# Side-chain changes in a nanobody against a carrier domain-containing protein

The site posed a mixed chemical problem: its strands and helices offered aliphatic and aromatic side chains to bury, but acidic residues and an arginine lay close by. A binder had to cover the nonpolar surface without stranding these charges or the polar backbone. The target was a carrier domain-containing protein from Pseudomonadota, possibly a single domain of it, and the binder was a 122-residue nanobody. Every structure, and every gain, loss or lack of effect described here, was computed rather than measured.

Target sequence: MQYIAERILLFSEKKCSIRKEVRIRIGVPYPVQQDKVEFSVDRYTSGCRVEIEGIDECGFDLYGMDSLQAVNLASNIEPLIERLSGDYDFFWLSGEPYFDEEDEVD

Starting nanobody: QVQLVESGGGLVQAGGSLRLSCAASGSSISDFTMGWYRQAPGKQRELVAVIQLLLFPLYADSVEGRSTISSDNAKNTVYLQLSSLKPEDTAVYYCNAKNLFGSPRSGPKDYWGQGTQVTVSS

Modelled complex:
């Protein structure tokens, strides 16, 4: 996939001290084809893919009224990381916790 | 795991309105693309509306202009407001939570409620 932005973090499994890299990538926005989706599209409707590499590779597409909105929606990666933090601990490349420790209850 | 419970269906006259509710438990709805689908007897399940990460709604052609999907994060609930109802809107309406992060630990990609019946009389 061609991408326009990337964030690199470290992650570990809960109760594990081994840290690995994870890459979150935002794809180049693209025009949506009506035959590929079930919702109404027009000539400006755009998609933007978010991909995760390093944790059981996965990805999903977000859609906007135009390419700018699609990128805007896709680039909001904090909810993604928060959901994944139920299964993993995340760290900046410096080694500092990605979330403040006082925000973690476990 | 997320559990979804729909409510608000029933019998309504053509031209009327209904608000369907989908109460979620087990996970925050903000973690999903929430949506409504419907299935009329003898037909395939079809999209009605989705709301991406509680921010951007998308509608099927058949309901555009007659429906509104919305959410209340505090109640962990998603709504579908239907207006100008027609007999062809008669169906079982299902709530859906699409898990965008398809890791093996996240479980299935889609979670479904058991549905709520909407019947539109002429």

Residues were numbered sequentially along each chain, not by an antibody convention. In the starting model, binder CDR2 lay against target Leu62, Tyr63 and Leu73, while CDR3 reached target Phe60, Leu80, Arg83 and Leu84. Binder residues on either side of CDR2 met the target loop from Glu38 to Ser40. All changes were made in the nanobody, and each mutant was compared with its parent sequence, the best design up to that point.

1. Changing glutamine 52 to leucine in CDR2 and proline 104 to lysine in CDR3 greatly reduced predicted binding. Binder Gln52 had rested against target Leu62 and Tyr63 and hydrogen-bonded to the Tyr63 backbone, while Pro104 had touched target Asp56. The mutant could not be placed reliably. A leucine side chain cannot make that hydrogen bond, a plausible cause, although the lysine may also have contributed.

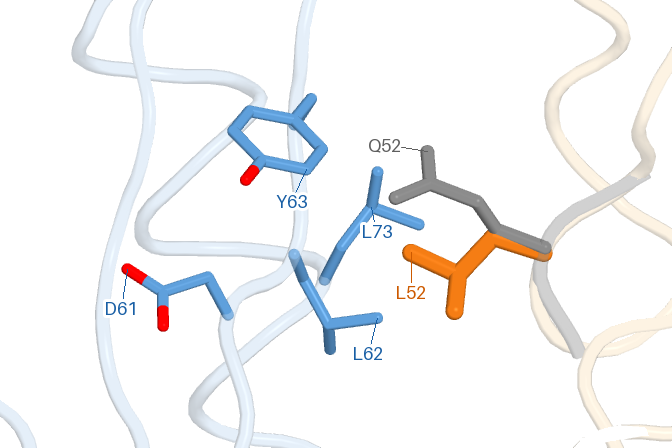
Glutamine 52 to leucine, laid onto the parent pose near target Leu62 and Tyr63, with the old side chain gray, the new one orange and target residues blue. Only one of the repeated predictions is pictured each time, with dashes for its possible hydrogen bonds; only those that persist from model to model count as bonds in the text.

2. With leucine 53 to isoleucine, asparagine 99 to aspartate and proline 104 to serine, the modelled interaction got weaker. In the parent, binder Leu53 had contacted target Leu62 and Pro104 had contacted target Asp56, whereas Asn99 had no regular partner. No dependable binding geometry emerged, so the contacts could not show which change was responsible.

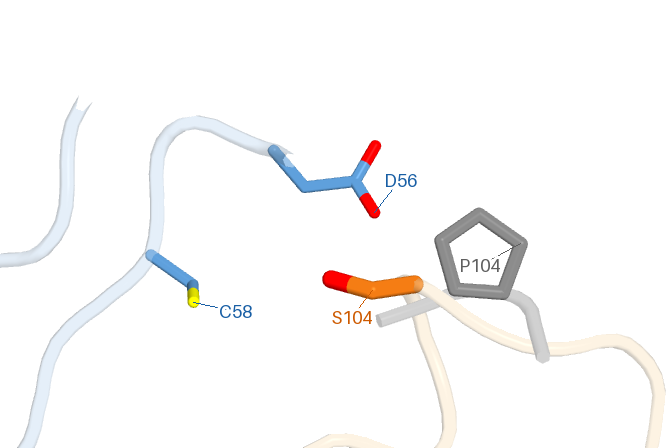
Proline 104 to serine, with target Asp56 and Cys58.

3. Leucine 55 to asparagine and leucine 58 to methionine, both in CDR2, left predicted binding essentially unchanged. Binder Asn55 still touched target Leu73, and Met58 took over the contacts with target Phe39 and Tyr63, although binder Phe56 lost target Gln69 and Leu73. Methionine, flexible and nonpolar, appeared an adequate substitute between the aromatic rings. The starting design remained the parent.

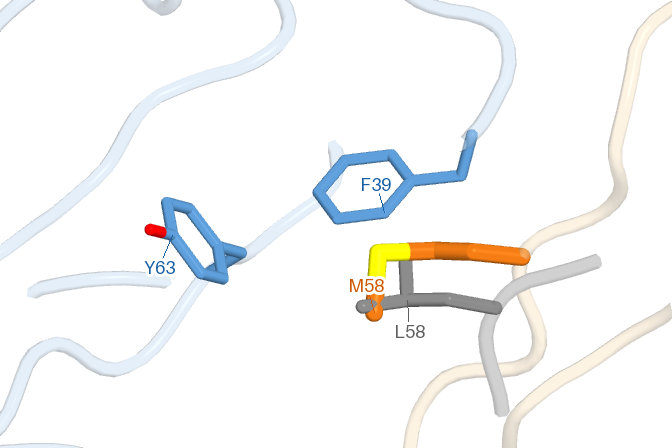
Leucine 58 to methionine, with target Phe39 and Tyr63.

4. Leucine 54 to glycine, leucine 55 to glycine and proline 104 to threonine improved predicted binding. Binder position 54 had no lasting contact before or after, Gly55 gave up target Leu73, and Thr104 stayed against target Asp56. Binder Leu53 shifted from target Leu62 to Phe60, while binder Phe56 lost target Met65 and Arg105 lost its salt bridge to target Glu13. These contacts did not explain the gain, though the glycines may have let CDR2 settle more comfortably. This mutant became the parent sequence.

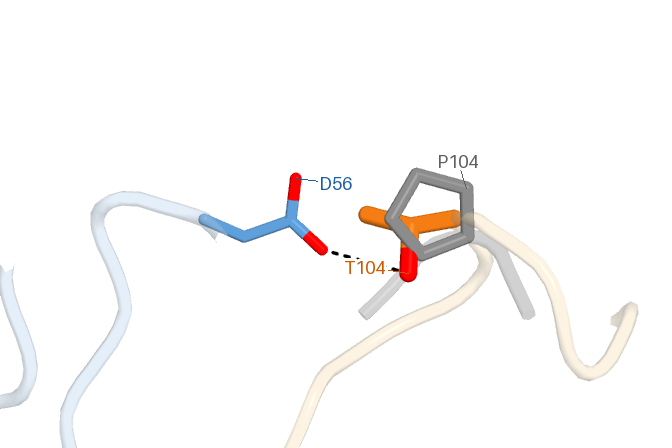
Proline 104 to threonine, with target Asp56.

5. The combination of glutamine 52 to methionine, phenylalanine 101 to isoleucine and arginine 105 to isoleucine made the modelled interaction much weaker. In this parent, binder Phe101 had lain among target Ile52, Cys58, Leu80, Arg83 and Leu84, and Arg105 had hydrogen-bonded to target Tyr88. The mutant's position was uncertain. As in mutant 1, a nonpolar side chain at binder position 52 could not bond to the target backbone, but either CDR3 change could also have mattered.

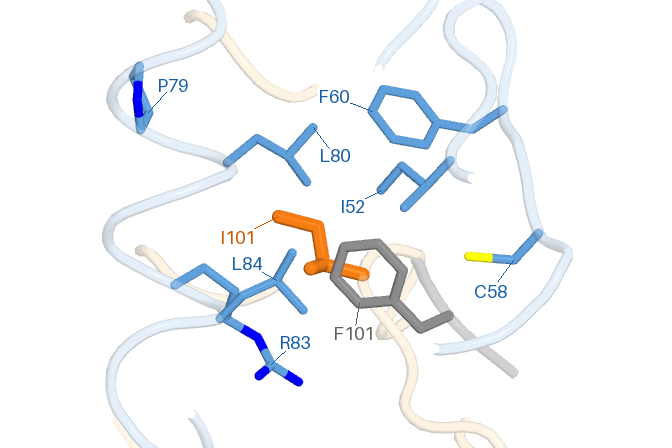
Phenylalanine 101 to isoleucine, laid onto the parent pose among target Ile52, Cys58, Leu80, Arg83 and Leu84.

6. After glutamine 52 to arginine and phenylalanine 56 to histidine, predicted binding was sharply reduced. Binder Phe56 had covered target Tyr63, Gln69 and Leu73, beside the backbone bond made by Gln52, and the mutant gave no trustworthy complex. Arginine can donate hydrogen bonds but is longer and charged, and histidine is more polar than phenylalanine, so both may have suited this largely nonpolar patch poorly.

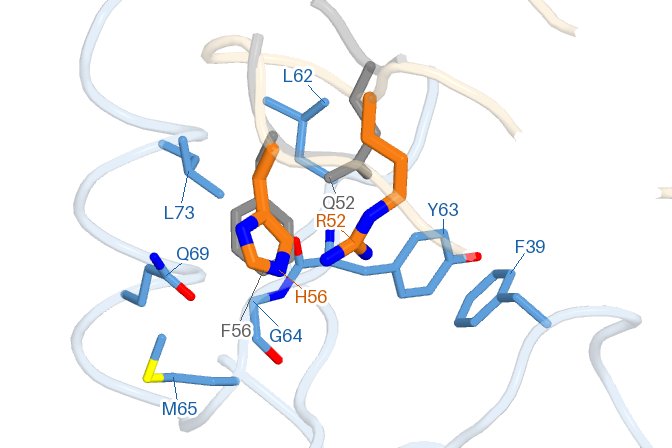
Glutamine 52 to arginine and phenylalanine 56 to histidine, laid onto the parent pose near target Leu62, Tyr63, Gln69 and Leu73.

7. Leucine 58 to lysine, together with serine 106 to asparagine, weakened the modelled interaction severely. Binder Leu58 had sat against target Phe39 and Tyr63, while Ser106 had no consistent contact. The mutant's placement was unreliable. Since methionine had been tolerated at position 58, the likelier cause was the cost of bringing a charge into that nonpolar contact.

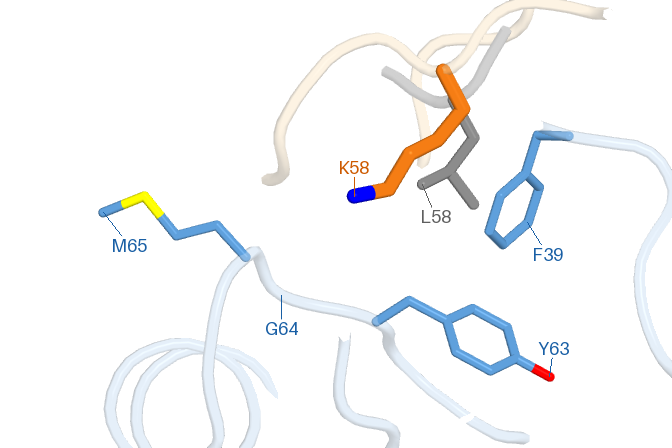
Leucine 58 to lysine, with target Phe39 and Tyr63.

8. For leucine 53 to isoleucine with arginine 105 to glycine, predicted binding was about the same. Binder Leu53 had contacted target Phe60 and Leu80, but Ile53 only grazed target Leu62, and Gly105 lost the hydrogen bond to target Tyr88. Neither original side chain seemed essential, and the parent was retained.

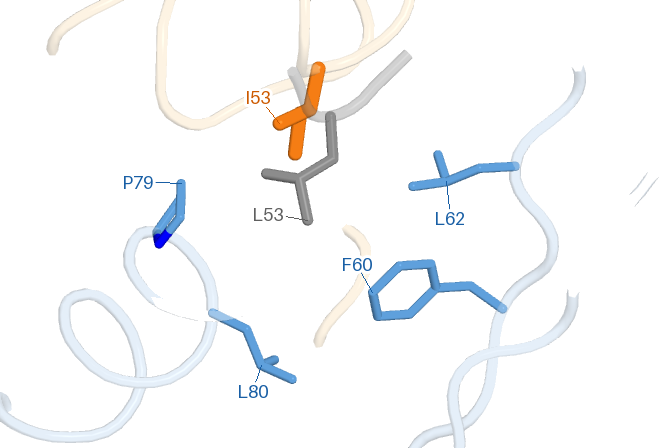
Leucine 53 to isoleucine, with target Phe60, Leu62 and Leu80.

9. Leucine 53 to phenylalanine and asparagine 99 to threonine had no appreciable effect on predicted binding. Binder Phe53 kept target Leu80 and exchanged Phe60 for Pro79, while Thr99 lost the faint contact that Asn99 had made with target Arg83. Position 53 apparently had room for a ring but gained little from it. Mutant 4 remained the parent.

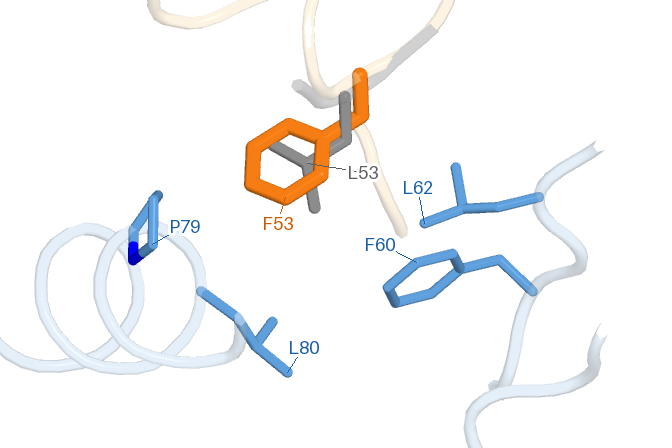
Leucine 53 to phenylalanine, with target Phe60, Pro79 and Leu80.

10. When asparagine 99 to aspartate was paired with phenylalanine 101 to leucine, the modelled interaction got stronger. Binder Asp99 turned a marginal contact with target Arg83 into a salt bridge. Leu101 kept target Leu80, Arg83 and Leu84 but no longer reached Ile52 or Cys58. Elsewhere, binder Phe56 regained target Met65 and Leu53 lost target Phe60. The charge pairing was a plausible benefit, but Asp99 had also been present in the weaker mutant 2 and could not be credited alone. Both changes were carried forward.

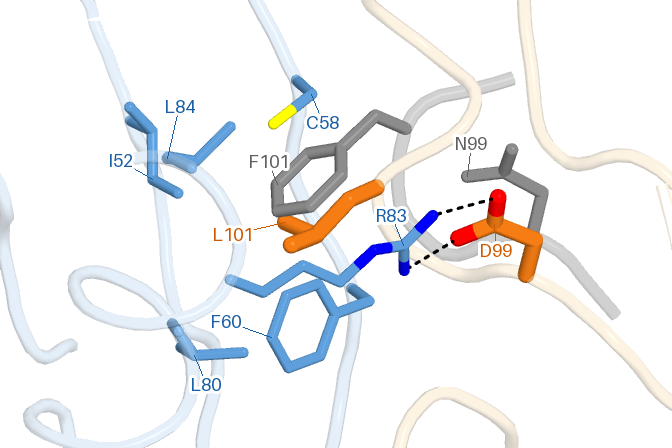
Phenylalanine 101 to leucine and asparagine 99 to aspartate, with target Leu80, Arg83 and Leu84.

11. Glycine 54 to valine and serine 103 to aspartate reduced predicted binding. Binder Gly54 had only brushed target Leu73, whereas Val54 made fuller contact with both Leu62 and Leu73. Ser103 had skimmed target Asp56, Glu57 and Cys58, and Asp103 lost these contacts. Repulsion from the target's acidic loop, or a stiffer CDR2, may have outweighed the added nonpolar contact.

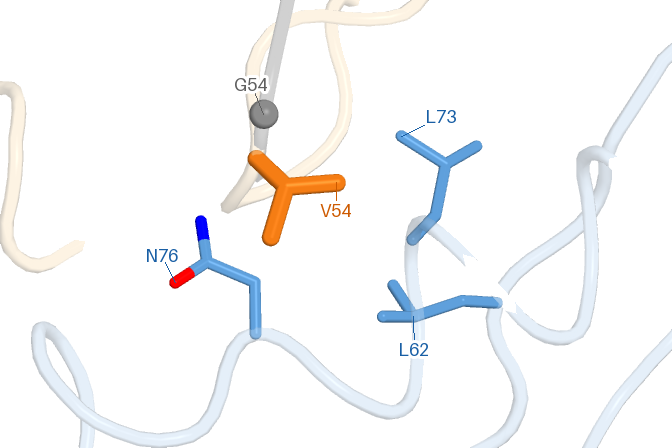
Glycine 54 to valine, with target Leu62 and Leu73.

12. Changing glutamine 52 to tyrosine, phenylalanine 56 to asparagine and leucine 58 to aspartate left the modelled interaction far weaker. All the replaced binder residues had touched target Tyr63, with Phe56 also extending over target Gly64, Met65, Gln69 and Leu73. No credible arrangement of the complex was obtained. A bulky ring in place of the backbone-bonding amide, alongside small polar replacements for the nonpolar cover, probably dismantled this patch.

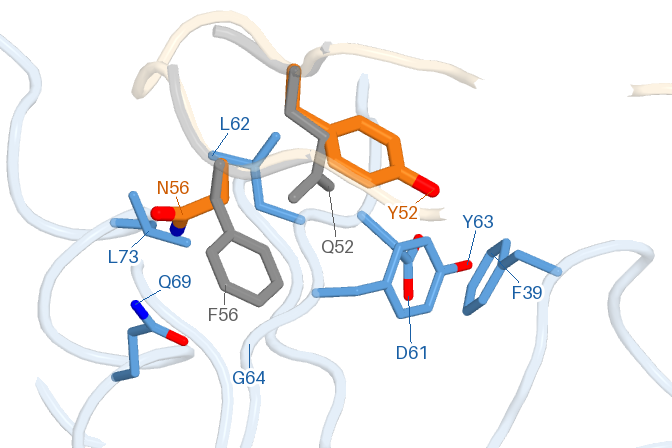
Glutamine 52 to tyrosine and phenylalanine 56 to asparagine, laid onto the parent pose near target Leu62, Tyr63, Gln69 and Leu73.

13. With isoleucine 29 to valine in CDR1 and proline 57 to threonine in CDR2, predicted binding was improved. Neither binder position held a persistent target contact before or after, and the only other difference was that binder Phe56 lost target Leu73. The contacts offered no explanation, although an indirect effect on loop shape was possible. This mutant became the parent sequence.

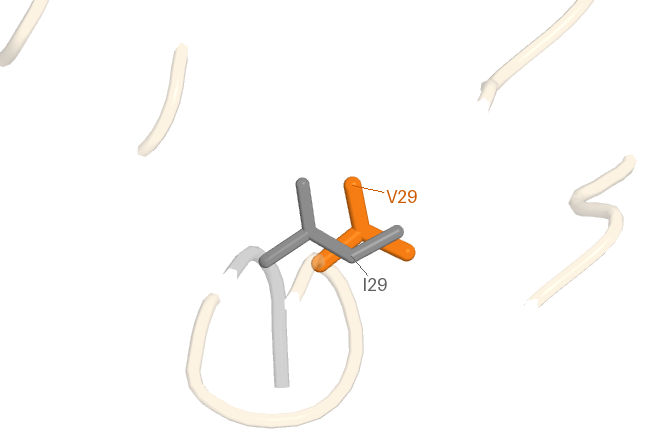
Isoleucine 29 to valine, with no target residue near enough to be drawn.

14. Leucine 58 to glycine, glycine 102 to arginine and serine 106 to glycine weakened the modelled interaction. Binder Gly58 lost target Tyr63 and scarcely reached Phe39, Arg102 gained target Cys58, and position 106 stayed out of contact. Binder Val50 and Phe56 now met target Phe39, and Tyr37 hydrogen-bonded to target Glu38. However, Phe56 lost target Met65 and Gln69, and binder Asp61 no longer pressed against target Ser40. The neighbours seemed to rearrange around the missing leucine without making up for it.

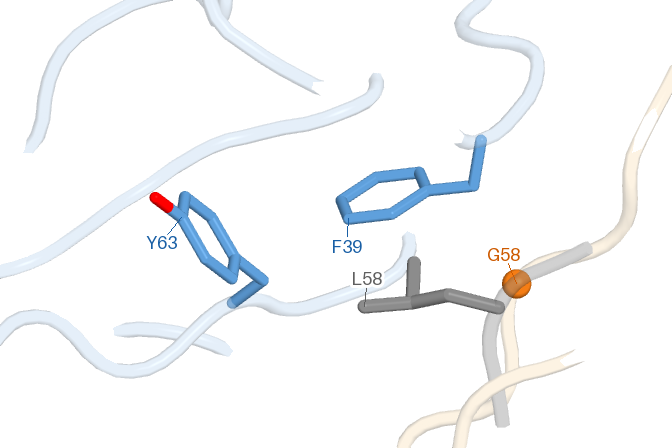
Leucine 58 to glycine, with target Phe39 and Tyr63.

15. Predicted binding was reduced by aspartate 31 to glutamate combined with leucine 101 to phenylalanine. Binder Asp31, in CDR1, had lain against target Arg83 and made a backbone hydrogen bond with it, whereas Glu31 formed a salt bridge instead. The restored Phe101 gained target Phe60 and Pro79, kept Leu80 and Arg83, and lost Leu84. Together with mutant 10, this hinted that leucine fitted the helix better, but neither comparison isolated it.

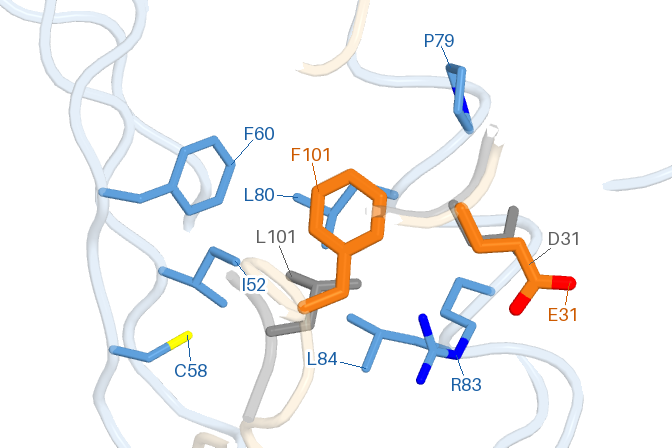
Leucine 101 to phenylalanine and aspartate 31 to glutamate, with target Phe60, Leu80, Arg83 and Leu84.

16. Leucine 53 to isoleucine and lysine 109 to tyrosine left predicted binding effectively unchanged. In this parent, binder Leu53 had only light contact with target Leu62 and Leu80, which Ile53 did not maintain. Position 109 in CDR3 stayed clear of the target with either side chain. Both positions appeared peripheral, and the changes were not kept.

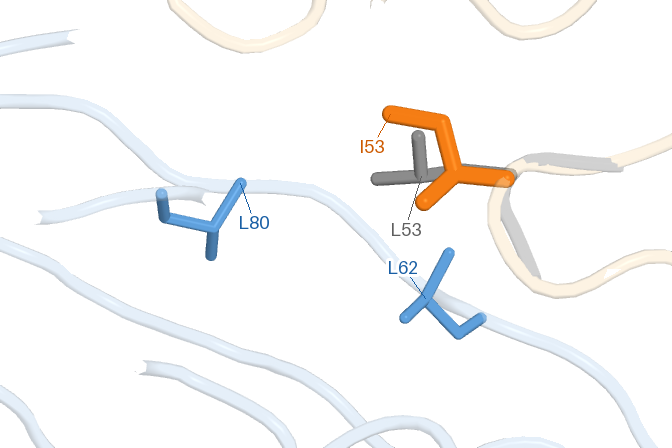
Leucine 53 to isoleucine, with target Leu62 and Leu80.

17. On changing leucine 58 to isoleucine, tyrosine 59 to glycine and serine 103 to glycine, the modelled interaction got much weaker. Binder Ile58 still met target Phe39 and Tyr63, and Gly59 kept the main-chain hydrogen bond with target Ser40. Gly103 lost the light contacts with target Asp56, Glu57 and Cys58, and binder Glu64 lost its hydrogen bond to Ser40. These modest differences did not account for so large a drop. Removing the tyrosine ring may have loosened the binder strand that faced Ser40.

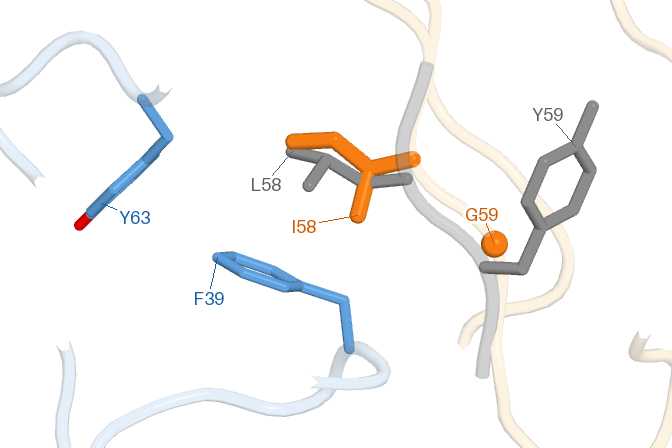
Leucine 58 to isoleucine and tyrosine 59 to glycine, with target Phe39 and Tyr63.

The best design overall was mutant 13, with greatly improved predicted binding relative to the start and a confidently modelled interface. It carried Val29, Gly54, Gly55, Thr57, Asp99, Leu101 and Thr104.

Final nanobody: QVQLVESGGGLVQAGGSLRLSCAASGSSVSDFTMGWYRQAPGKQRELVAVIQLGGFTLYADSVEGRSTISSDNAKNTVYLQLSSLKPEDTAVYYCNAKDLLGSTRSGPKDYWGQGTQVTVSS

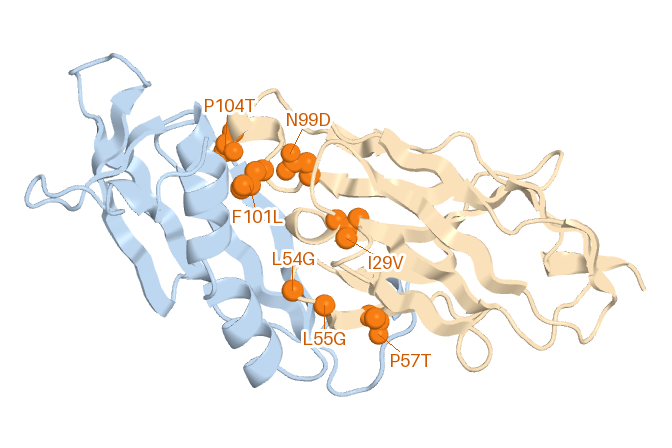
The final complex, with the target pale blue, the binder pale orange and the side chains that differ from the start shown as orange spheres.

Around target Tyr63, the predictions favored a glutamine at binder position 52 to bond with the backbone, a phenylalanine at 56, and a leucine or methionine at 58 that also reached target Phe39. Around target Arg83, they favored aspartates at binder positions 31 and 99, with Leu101 against target Leu80 and Leu84 and Leu100 against target Phe60. The target's Glu38 to Ser40 loop was held by binder Leu47, the Tyr59 backbone, Asp61 and Glu64, of which only position 59 was varied. Glycines at binder positions 54 and 55 accompanied a gain, whereas positions 53, 105 and 109 tolerated the substitutions in the neutral mutants.

The predictions argued against replacing binder Gln52, making position 56 polar, putting a charge or a glycine at 58, removing the Tyr59 ring, or placing an acid at 103 beside the target's acidic loop. Because every mutant combined changes, these preferences were inferences, and additional contacts alone did not reliably improve predicted binding.